# Editing a nanobody against a Microcystis PIN domain protein

The nanobody in this series covered a mostly helical surface of a PIN domain-containing protein from Microcystis. Two helical stretches presented isoleucines and a tryptophan there, among arginines, glutamates and a glutamine. All the structures and changes in binding described here were computed, and none was measured.

Target sequence: MKVVIDTNILVSAILKGRLPRTVIQFVIESNKIEWIVSETILTEYKDVVSRPKFKLSEGVIREWYRIFDTVPRLIDVHSTVDFPRDRSDAKFLACVMTSDADFLITGDKDFEEVDNLGSTTIISASEFKALVIDPVADEES

Starting nanobody: QLQLVESGGGLVQAGGSMRLSCAASRNILILDWGWHRQAPGKQRELVAKIFLDAPEYADSVKGRFTISRDNTKNTVYLQMNSLKVEDTAVYYCAAFVFGERRLYWGQGTQVTVSS

The two are predicted to dock like this:
């Protein structure tokens, strides 16, 4: 199962949002999930965890960098996706289209106005937990 | 193979406090630590867990128990305050090792709360 994760899900997990944290932890720990990133997404992830306003310790920031460098699968995004040039979410849509991801996990309402990108489902953290995470937990119990 | 060693258990009076420790045998990245307990005749239950710097607690222990970690010692702690007789159980630490995607368990430490 291939997933692309919007940076706002990572921000919410850092701010200790329970649902976004549950999703990130499941994606890191599951051997059935491929977490897909591009260079621009990976750069944004690293920038976000480094921001002083989150008050993360140097040790915690280093742990996030190790996660980002080892868990996600880095792909090359060479296709030009026809989106508005200044659209900040264009990097996620391009990554989804290039990878044929199963899910784009986000809470952004602007993505909700975009039709499904082929086989990709745009999904919230709460919907991903209910649809993907909770069924696995029930089977393991 | 990683070994997890619990310590700090024993006998305590109701209303008392106790601190459990769990040390990993290797200096390895552990992102997710947990404490579980199993009372006689009951199923094992999660008590507390910590992912990076974010703790979570079972409802039965919220406000009484605090989980913490010290990465320099590869150790997780459980501070248990206001102990009740129903907290009597064998307490197990658990660790998910990042690079191995593998869950490890300690052997357990007995906590007995007397009235």
């Amino acid at each position: 199962m291939k997933v692309v994760i919007d940076t706002n899900i990572l921000v919410s997990a850092i701010l200790k949002g329970r649902l976004p944290r549950t999703v990130i932890q499941f994606v890191i720990e599951s051997n059935k999930i491929e977490w897909i990133v591009s260079e621009t997404i990976l750069t944004e992830y690293k920038d976000v965890v480094s921001r002083p306003k989150f008050k993360l310790s140097e040790g915690v920031i280093r742990e996030w960098y190790r996660i980002f460098d080892t868990v996600p699968r880095l792909i090359d995004v060479h296709s030009t996706v026809d989106f508005p040039r200044d659209r900040s979410d264009a990097k996620f849509l391009a990554c989804v289209m290039t990878s044929d991801a199963d899910f784009l996990i986000t809470g952004d309402k602007d993505f909700e106005e975009v039709d499904n990108l082929g086989s990709t489902t745009i999904i919230s953290a709460s919907e991903f937990k209910a649809l993907v995470i909770d069924p696995v937990a029930d089977e393991e119990s | 193979q990683l070994q997890l060693v619990e310590s700090g258990g024993g006998l305590v009076q109701a209303g008392g406090s106790m601190r459990l420790s769990c040390a990993a045998s290797r200096n390895i990245l552990i992102l997710d630590w947990g404490w579980h307990r199993q009372a006689p005749g009951k199923q094992r239950e999660l008590v507390a867990k910590i992912f990076l710097d974010a703790p979570e607690y079972a409802d039965s222990v919220k406000g009484r128990f605090t989980i913490s970690r010290d990465n320099t010692k590869n150790t997780v702690y459980l501070q248990m305050n206001s102990l009740k007789v129903e907290d009597t159980a064998v307490y197990y630490c658990a660790a998910f090792v990042f690079g191995e995607r593998r869950l490890y368990w300690g052997q357990g430490t007995q906590v007995t709360v007397s009235s």

In the starting model, all three binding loops, the CDRs, reached this surface. CDR1 met target Q25, E63, R66 and I67, CDR2 lay across target R21, Q25, I28, E63 and W64, and CDR3 covered the area around target I28, E29, I67 and T70. Each step was compared with the best design so far, called the template.

Step 1. A54D, in CDR2, left the ranking about the same. The alanine had rested against target R21, and the aspartate kept that contact while adding a salt bridge. Binder D53 also paired with R21, while binder L29 lost touch with target E63. Exposed charges give up water to pair, which may explain the lack of gain. The edit was not kept.

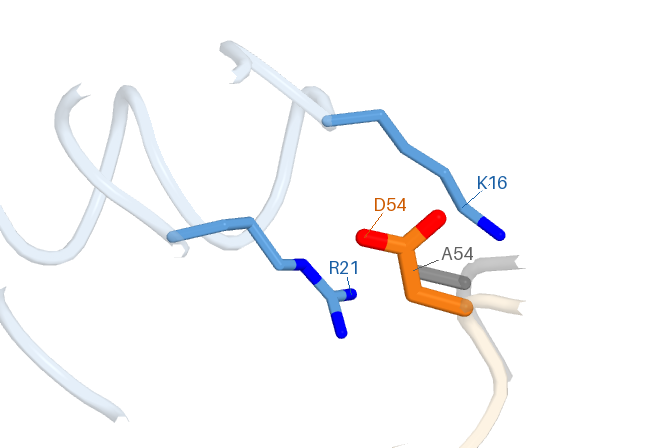
A54D near target K16 and R21, with the old side chain gray, the new one orange and target residues blue. Dashes in these pictures mark polar contacts in a single prediction; a bond that most other predictions lack is treated as absent in the text.

Step 2. L31V + F51E + L52F, spanning CDR1 and CDR2, ranked lower and was dropped. In the template, binder L31 touched target I67, binder F51 lay on target R21, Q25 and I28, and binder L52 met target E63 and W64. The variant could not be placed reliably. Disturbed nonpolar packing was a plausible cause, but no single edit could be blamed.

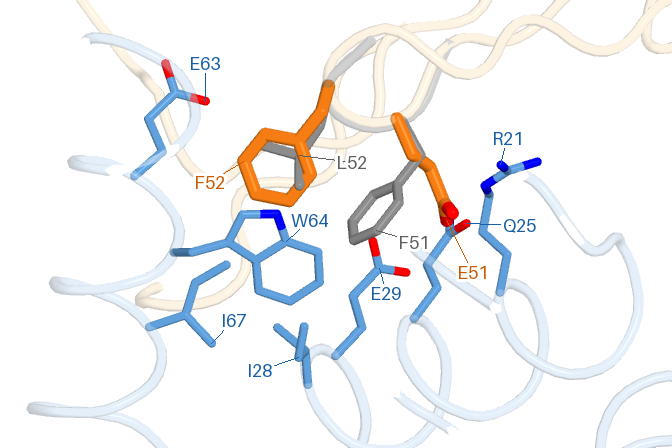
L52F and F51E laid onto the template's pose, with target R21, Q25, I28, E63 and W64.

Step 3. F51S, alone in CDR2, was predicted to bind more weakly, so the phenylalanine stayed. Its ring had spanned target R21, Q25 and I28, whereas the serine variant had no dependable binding position. Both this result and the earlier glutamate variant were consistent with a need for a large nonpolar side chain here.

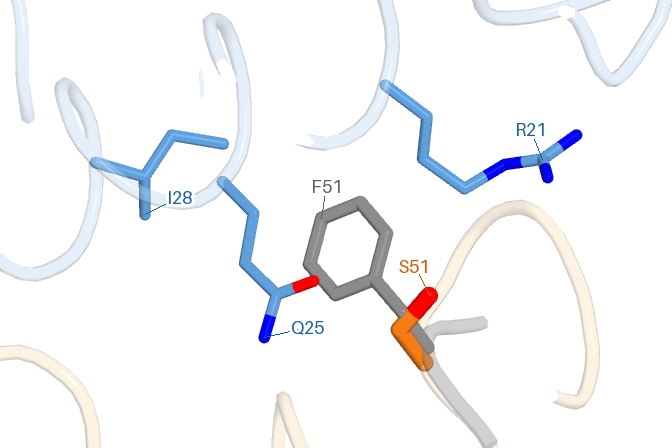
F51S overlaid on the template's pose, beside target R21, Q25 and I28.

Step 4. With F98L in CDR3, the modelled interaction got stronger. Phenylalanine had contacted target I28, I67, T70 and V71, while leucine settled against R66 and I67. The gain did not come from touching more residues, so the smaller, branched side chain may simply have fitted this helix better. The variant became the template.

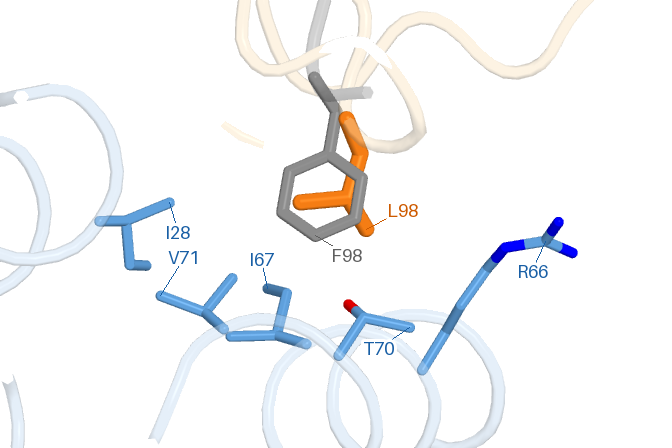
F98L among target I28, R66, I67, T70 and V71.

Step 5. L29W + D53K + F96H, one edit in each CDR, was computed to be unfavorable. The original residues had leaned on target R66, V60 and E29, respectively, and the variant's placement was too uncertain to show new contacts. Added bulk, a reversed charge and a more polar ring arrived together, so their effects could not be separated. None was kept.

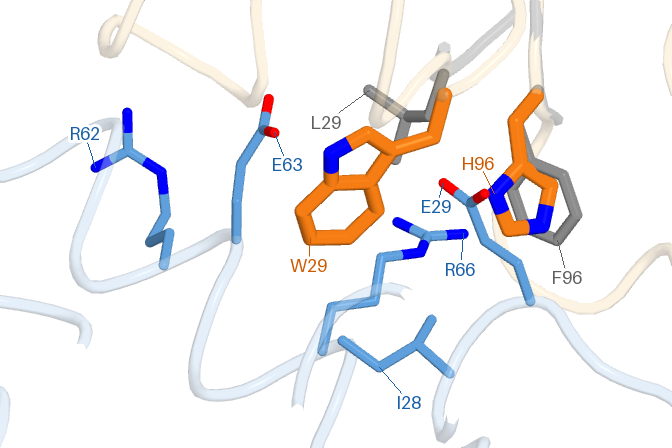
L29W and F96H superimposed on the template's pose, with target I28, E29, R62, E63 and R66.

Step 6. D53I, in CDR2, was expected to hurt binding and was set aside. Isoleucine touched target V60 just as aspartate had, and binder D32 gained a contact with target E29. A nonpolar side chain beside a valine looks sensible, and the contacts did not explain the decline.

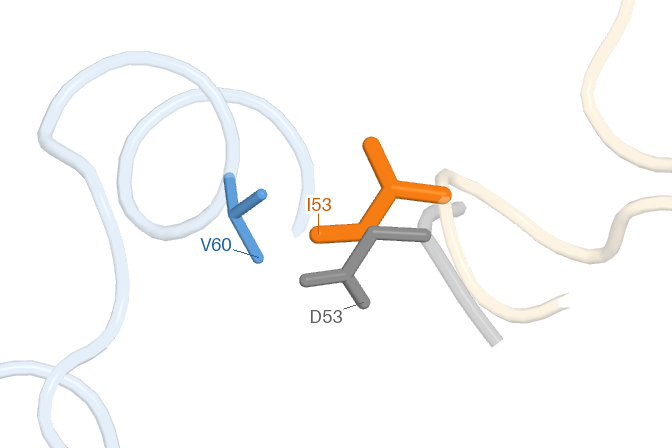
D53I next to target V60.

Step 7. L52W, also in CDR2, ranked far lower. Leucine had nestled against target E63 and W64, and with tryptophan no trustworthy arrangement of the complex emerged. The large indole ring probably lacked room against that helix. The template kept its leucine.

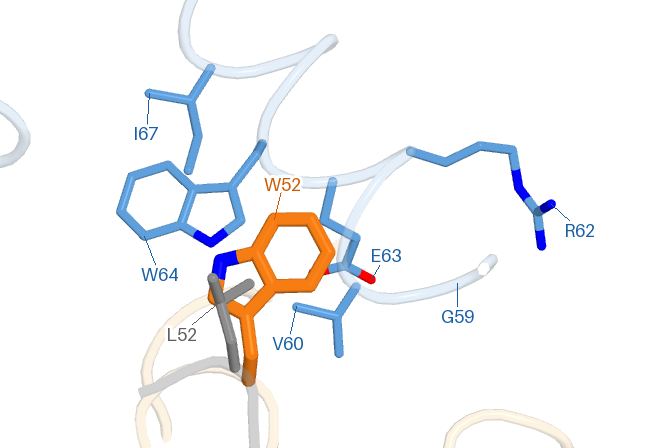
L52W placed on the template's pose, near target V60, E63, W64 and I67.

Step 8. The CDR1 variant L29Y was predicted to bind more tightly. In the template, leucine reached only target R66. Tyrosine kept that contact, lay against target E63 and formed a hydrogen bond to it. A ring with a polar tip seemed to suit these long, charged side chains, and the edit was carried forward.

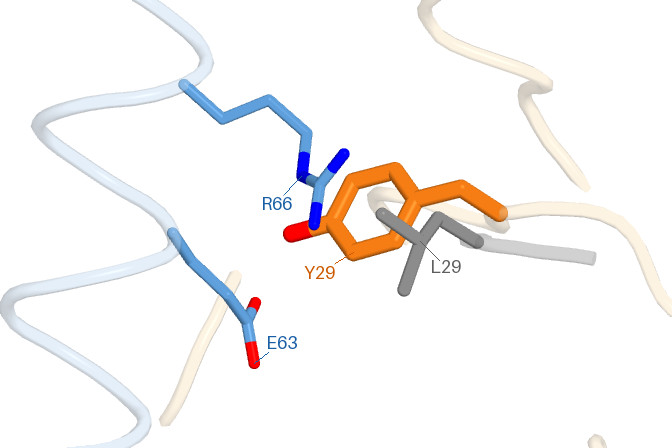
L29Y beside target E63 and R66.

Step 9. L103W, in CDR3, was computed to be favorable and joined the template. Leucine had made no consistent contact with the target, whereas tryptophan reached target E29. Elsewhere, binder D32 also met E29, binder D53 formed a salt bridge with target R21, and binder L98 gained target T70. The larger side chain may have both extended the interface and adjusted how the loops sat.

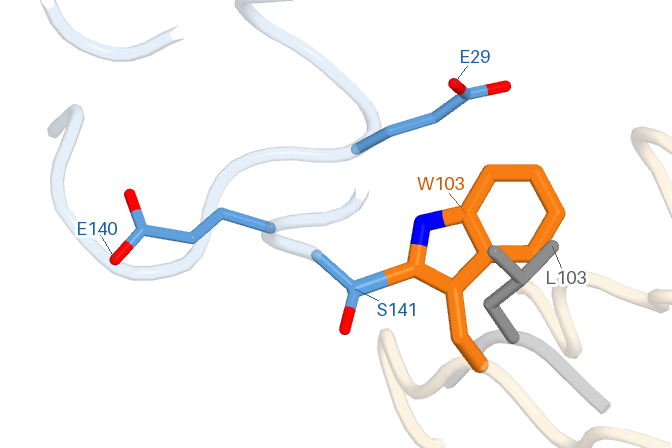
L103W with target E29, E140 and S141.

Step 10. L31I + D32A + D53E, in CDR1 and CDR2, made no clear difference to predicted binding. Isoleucine kept the contact with target I67. Alanine removed a negative charge beside target E29 but only grazed that residue, while glutamate lost the salt bridge to target R21 and hardly reached V60. Binder Y29 moved its hydrogen bond from target E63 to R66, and binder K49 lost one to target Q25. Binder F51 and A54 gained target W64 and R21, respectively. Gains and losses may have cancelled, and the template stood.

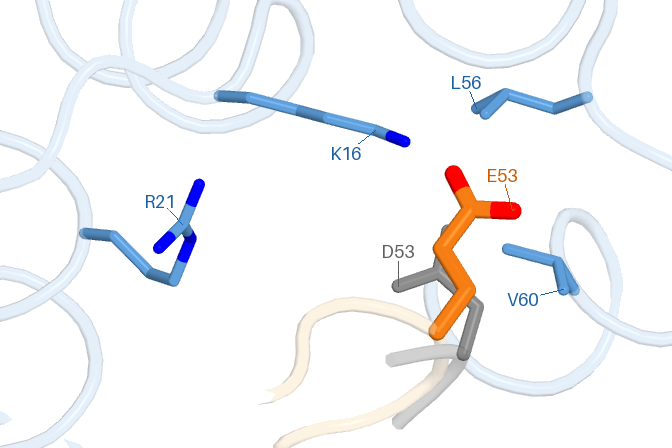
D53E near target K16, R21, L56 and V60.

Step 11. After L52K + F96N + G99H, in CDR2 and CDR3, the modelled interaction got much weaker. Binder L52 had by now been lying on target E63, W64 and I67, and binder F96 on target I28 and E29, while binder G99 only brushed target T70. The variant's pose was unresolved. Making two nonpolar contact residues polar was a likely cost, though the histidine could also have contributed. All three edits were discarded.

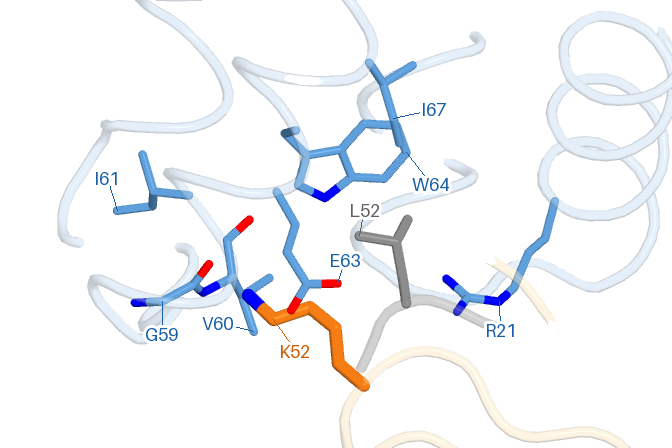
L52K laid onto the template's pose, with target R21, V60, E63, W64 and I67.

Step 12. L98A, in CDR3, was expected to hurt binding greatly. Leucine had covered target R66, I67 and T70, but alanine merely skimmed T70 and V71, and binder D53 lost its salt bridge to target R21. Since leucine had also outranked phenylalanine, this site appeared to prefer a nonpolar side chain of intermediate size. Leucine stayed.

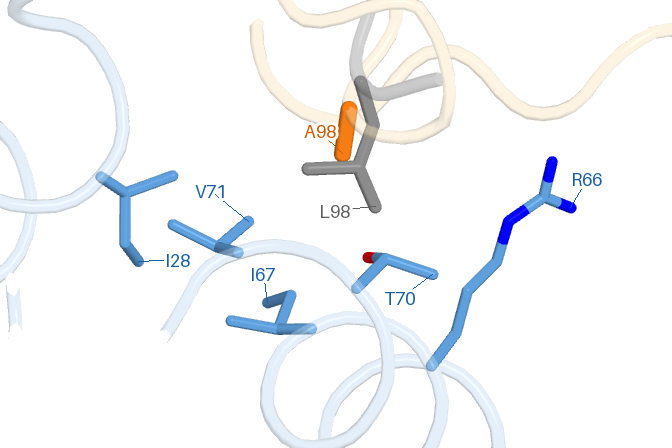
L98A among target I28, R66, I67, T70 and V71.

Step 13. W103Y, in CDR3, ranked lower. Tyrosine still rested on target E29 and even added a hydrogen bond to it. Tryptophan's broader surface was perhaps worth more than a bond that had to compete with water, and it remained in the template.

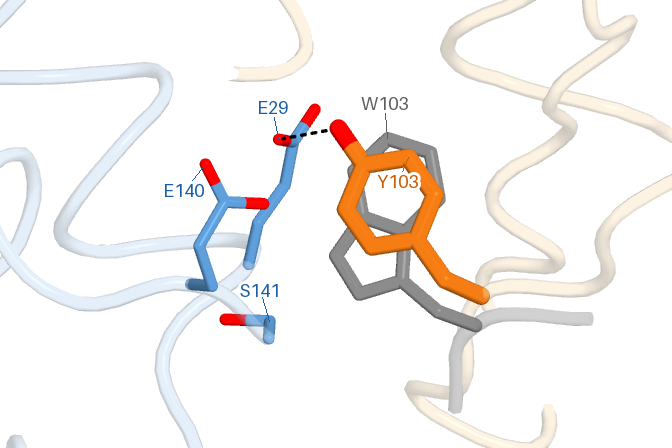
W103Y with target E29, E140 and S141.

Step 14. The CDR3 variant R101G was predicted to bind far more weakly and was not kept. Arginine had donated hydrogen bonds to the target backbone at I28 and S30, and glycine made no lasting contact. Target R21 also lost its hydrogen bond with the backbone of binder F51 and its salt bridge with binder D53. Carbonyls near the end of a helix are good partners for arginine, so the edit probably removed an anchor, and glycine may have loosened the loop as well.

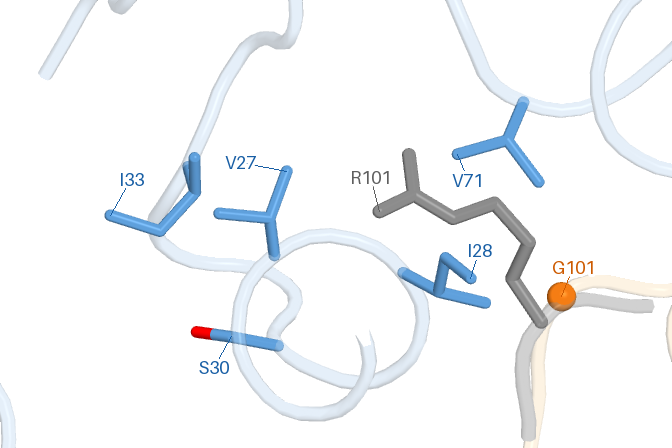
R101G near target V27, I28, S30, I33 and V71.

Step 15. Y29L + L31I + D32A, all in CDR1, ranked higher and became the template. Leucine kept target R66 but gave up E63, isoleucine stayed on target I67, and alanine scarcely touched target E29, where aspartate had placed a like charge. Binder F51, A54 and E56 gained contacts with target W64, R21 and R18, respectively. Binder K49 lost its hydrogen bond to target Q25, and target R21 lost its polar links to binder F51 and D53. Less repulsion and new packing may have outweighed those losses. However, L31I + D32A had brought no gain alongside binder Y29 and E53 in step 10, so the credit belonged to the combination.

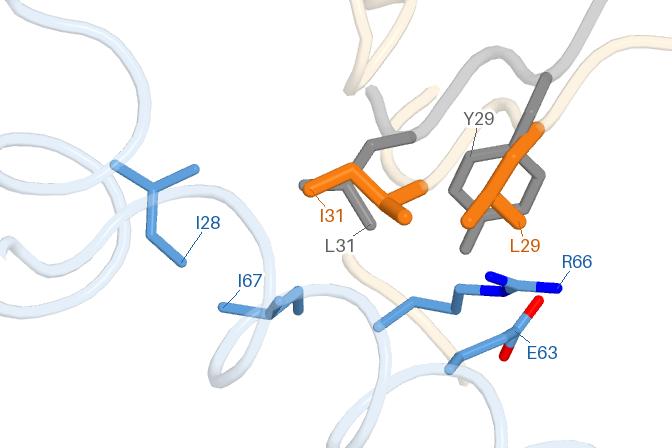
Y29L and L31I with target I28, E63, R66 and I67.

The design from step 15 was the best overall. It carried L31I + D32A + F98L + L103W, with binder position 29 back at leucine. It ranked far higher than the start, and its interface was predicted with confidence.

Final nanobody: QLQLVESGGGLVQAGGSMRLSCAASRNILIIAWGWHRQAPGKQRELVAKIFLDAPEYADSVKGRFTISRDNTKNTVYLQMNSLKVEDTAVYYCAAFVLGERRWYWGQGTQVTVSS

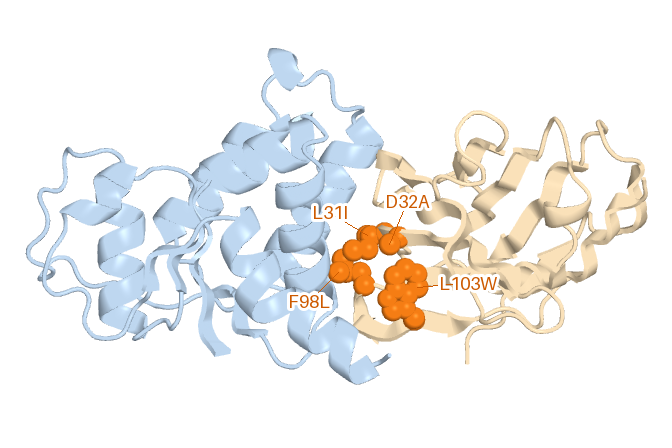
The final complex, with the target pale blue, the binder pale orange and side chains that differ from the start as orange spheres.

Against this target, the predictions favored well-fitted nonpolar side chains over target I28, W64 and I67. On the binder, that meant an aromatic ring at 51 and leucines at 52 and 98. Binder I31 and F96 joined this patch, though neither position was edited alone. Around it, the models preferred arginine at binder 101 to hold the target backbone, tryptophan at 103 against target E29, and aspartate over isoleucine at 53. The final model also had salt bridges from binder E56 to target R21 and from framework residue R69 to target E63, both untested.

The predictions argued against shrinking binder positions 51, 98 or 101 to a small residue and against tryptophan at 52, and combinations that made the nonpolar patch polar also ranked lower. A neutral residue at binder 32, near target E29, was favored only as part of a combination. Extra hydrogen bonds and salt bridges were unreliable guides to predicted binding, and the size and fit of the side chains appeared to matter more.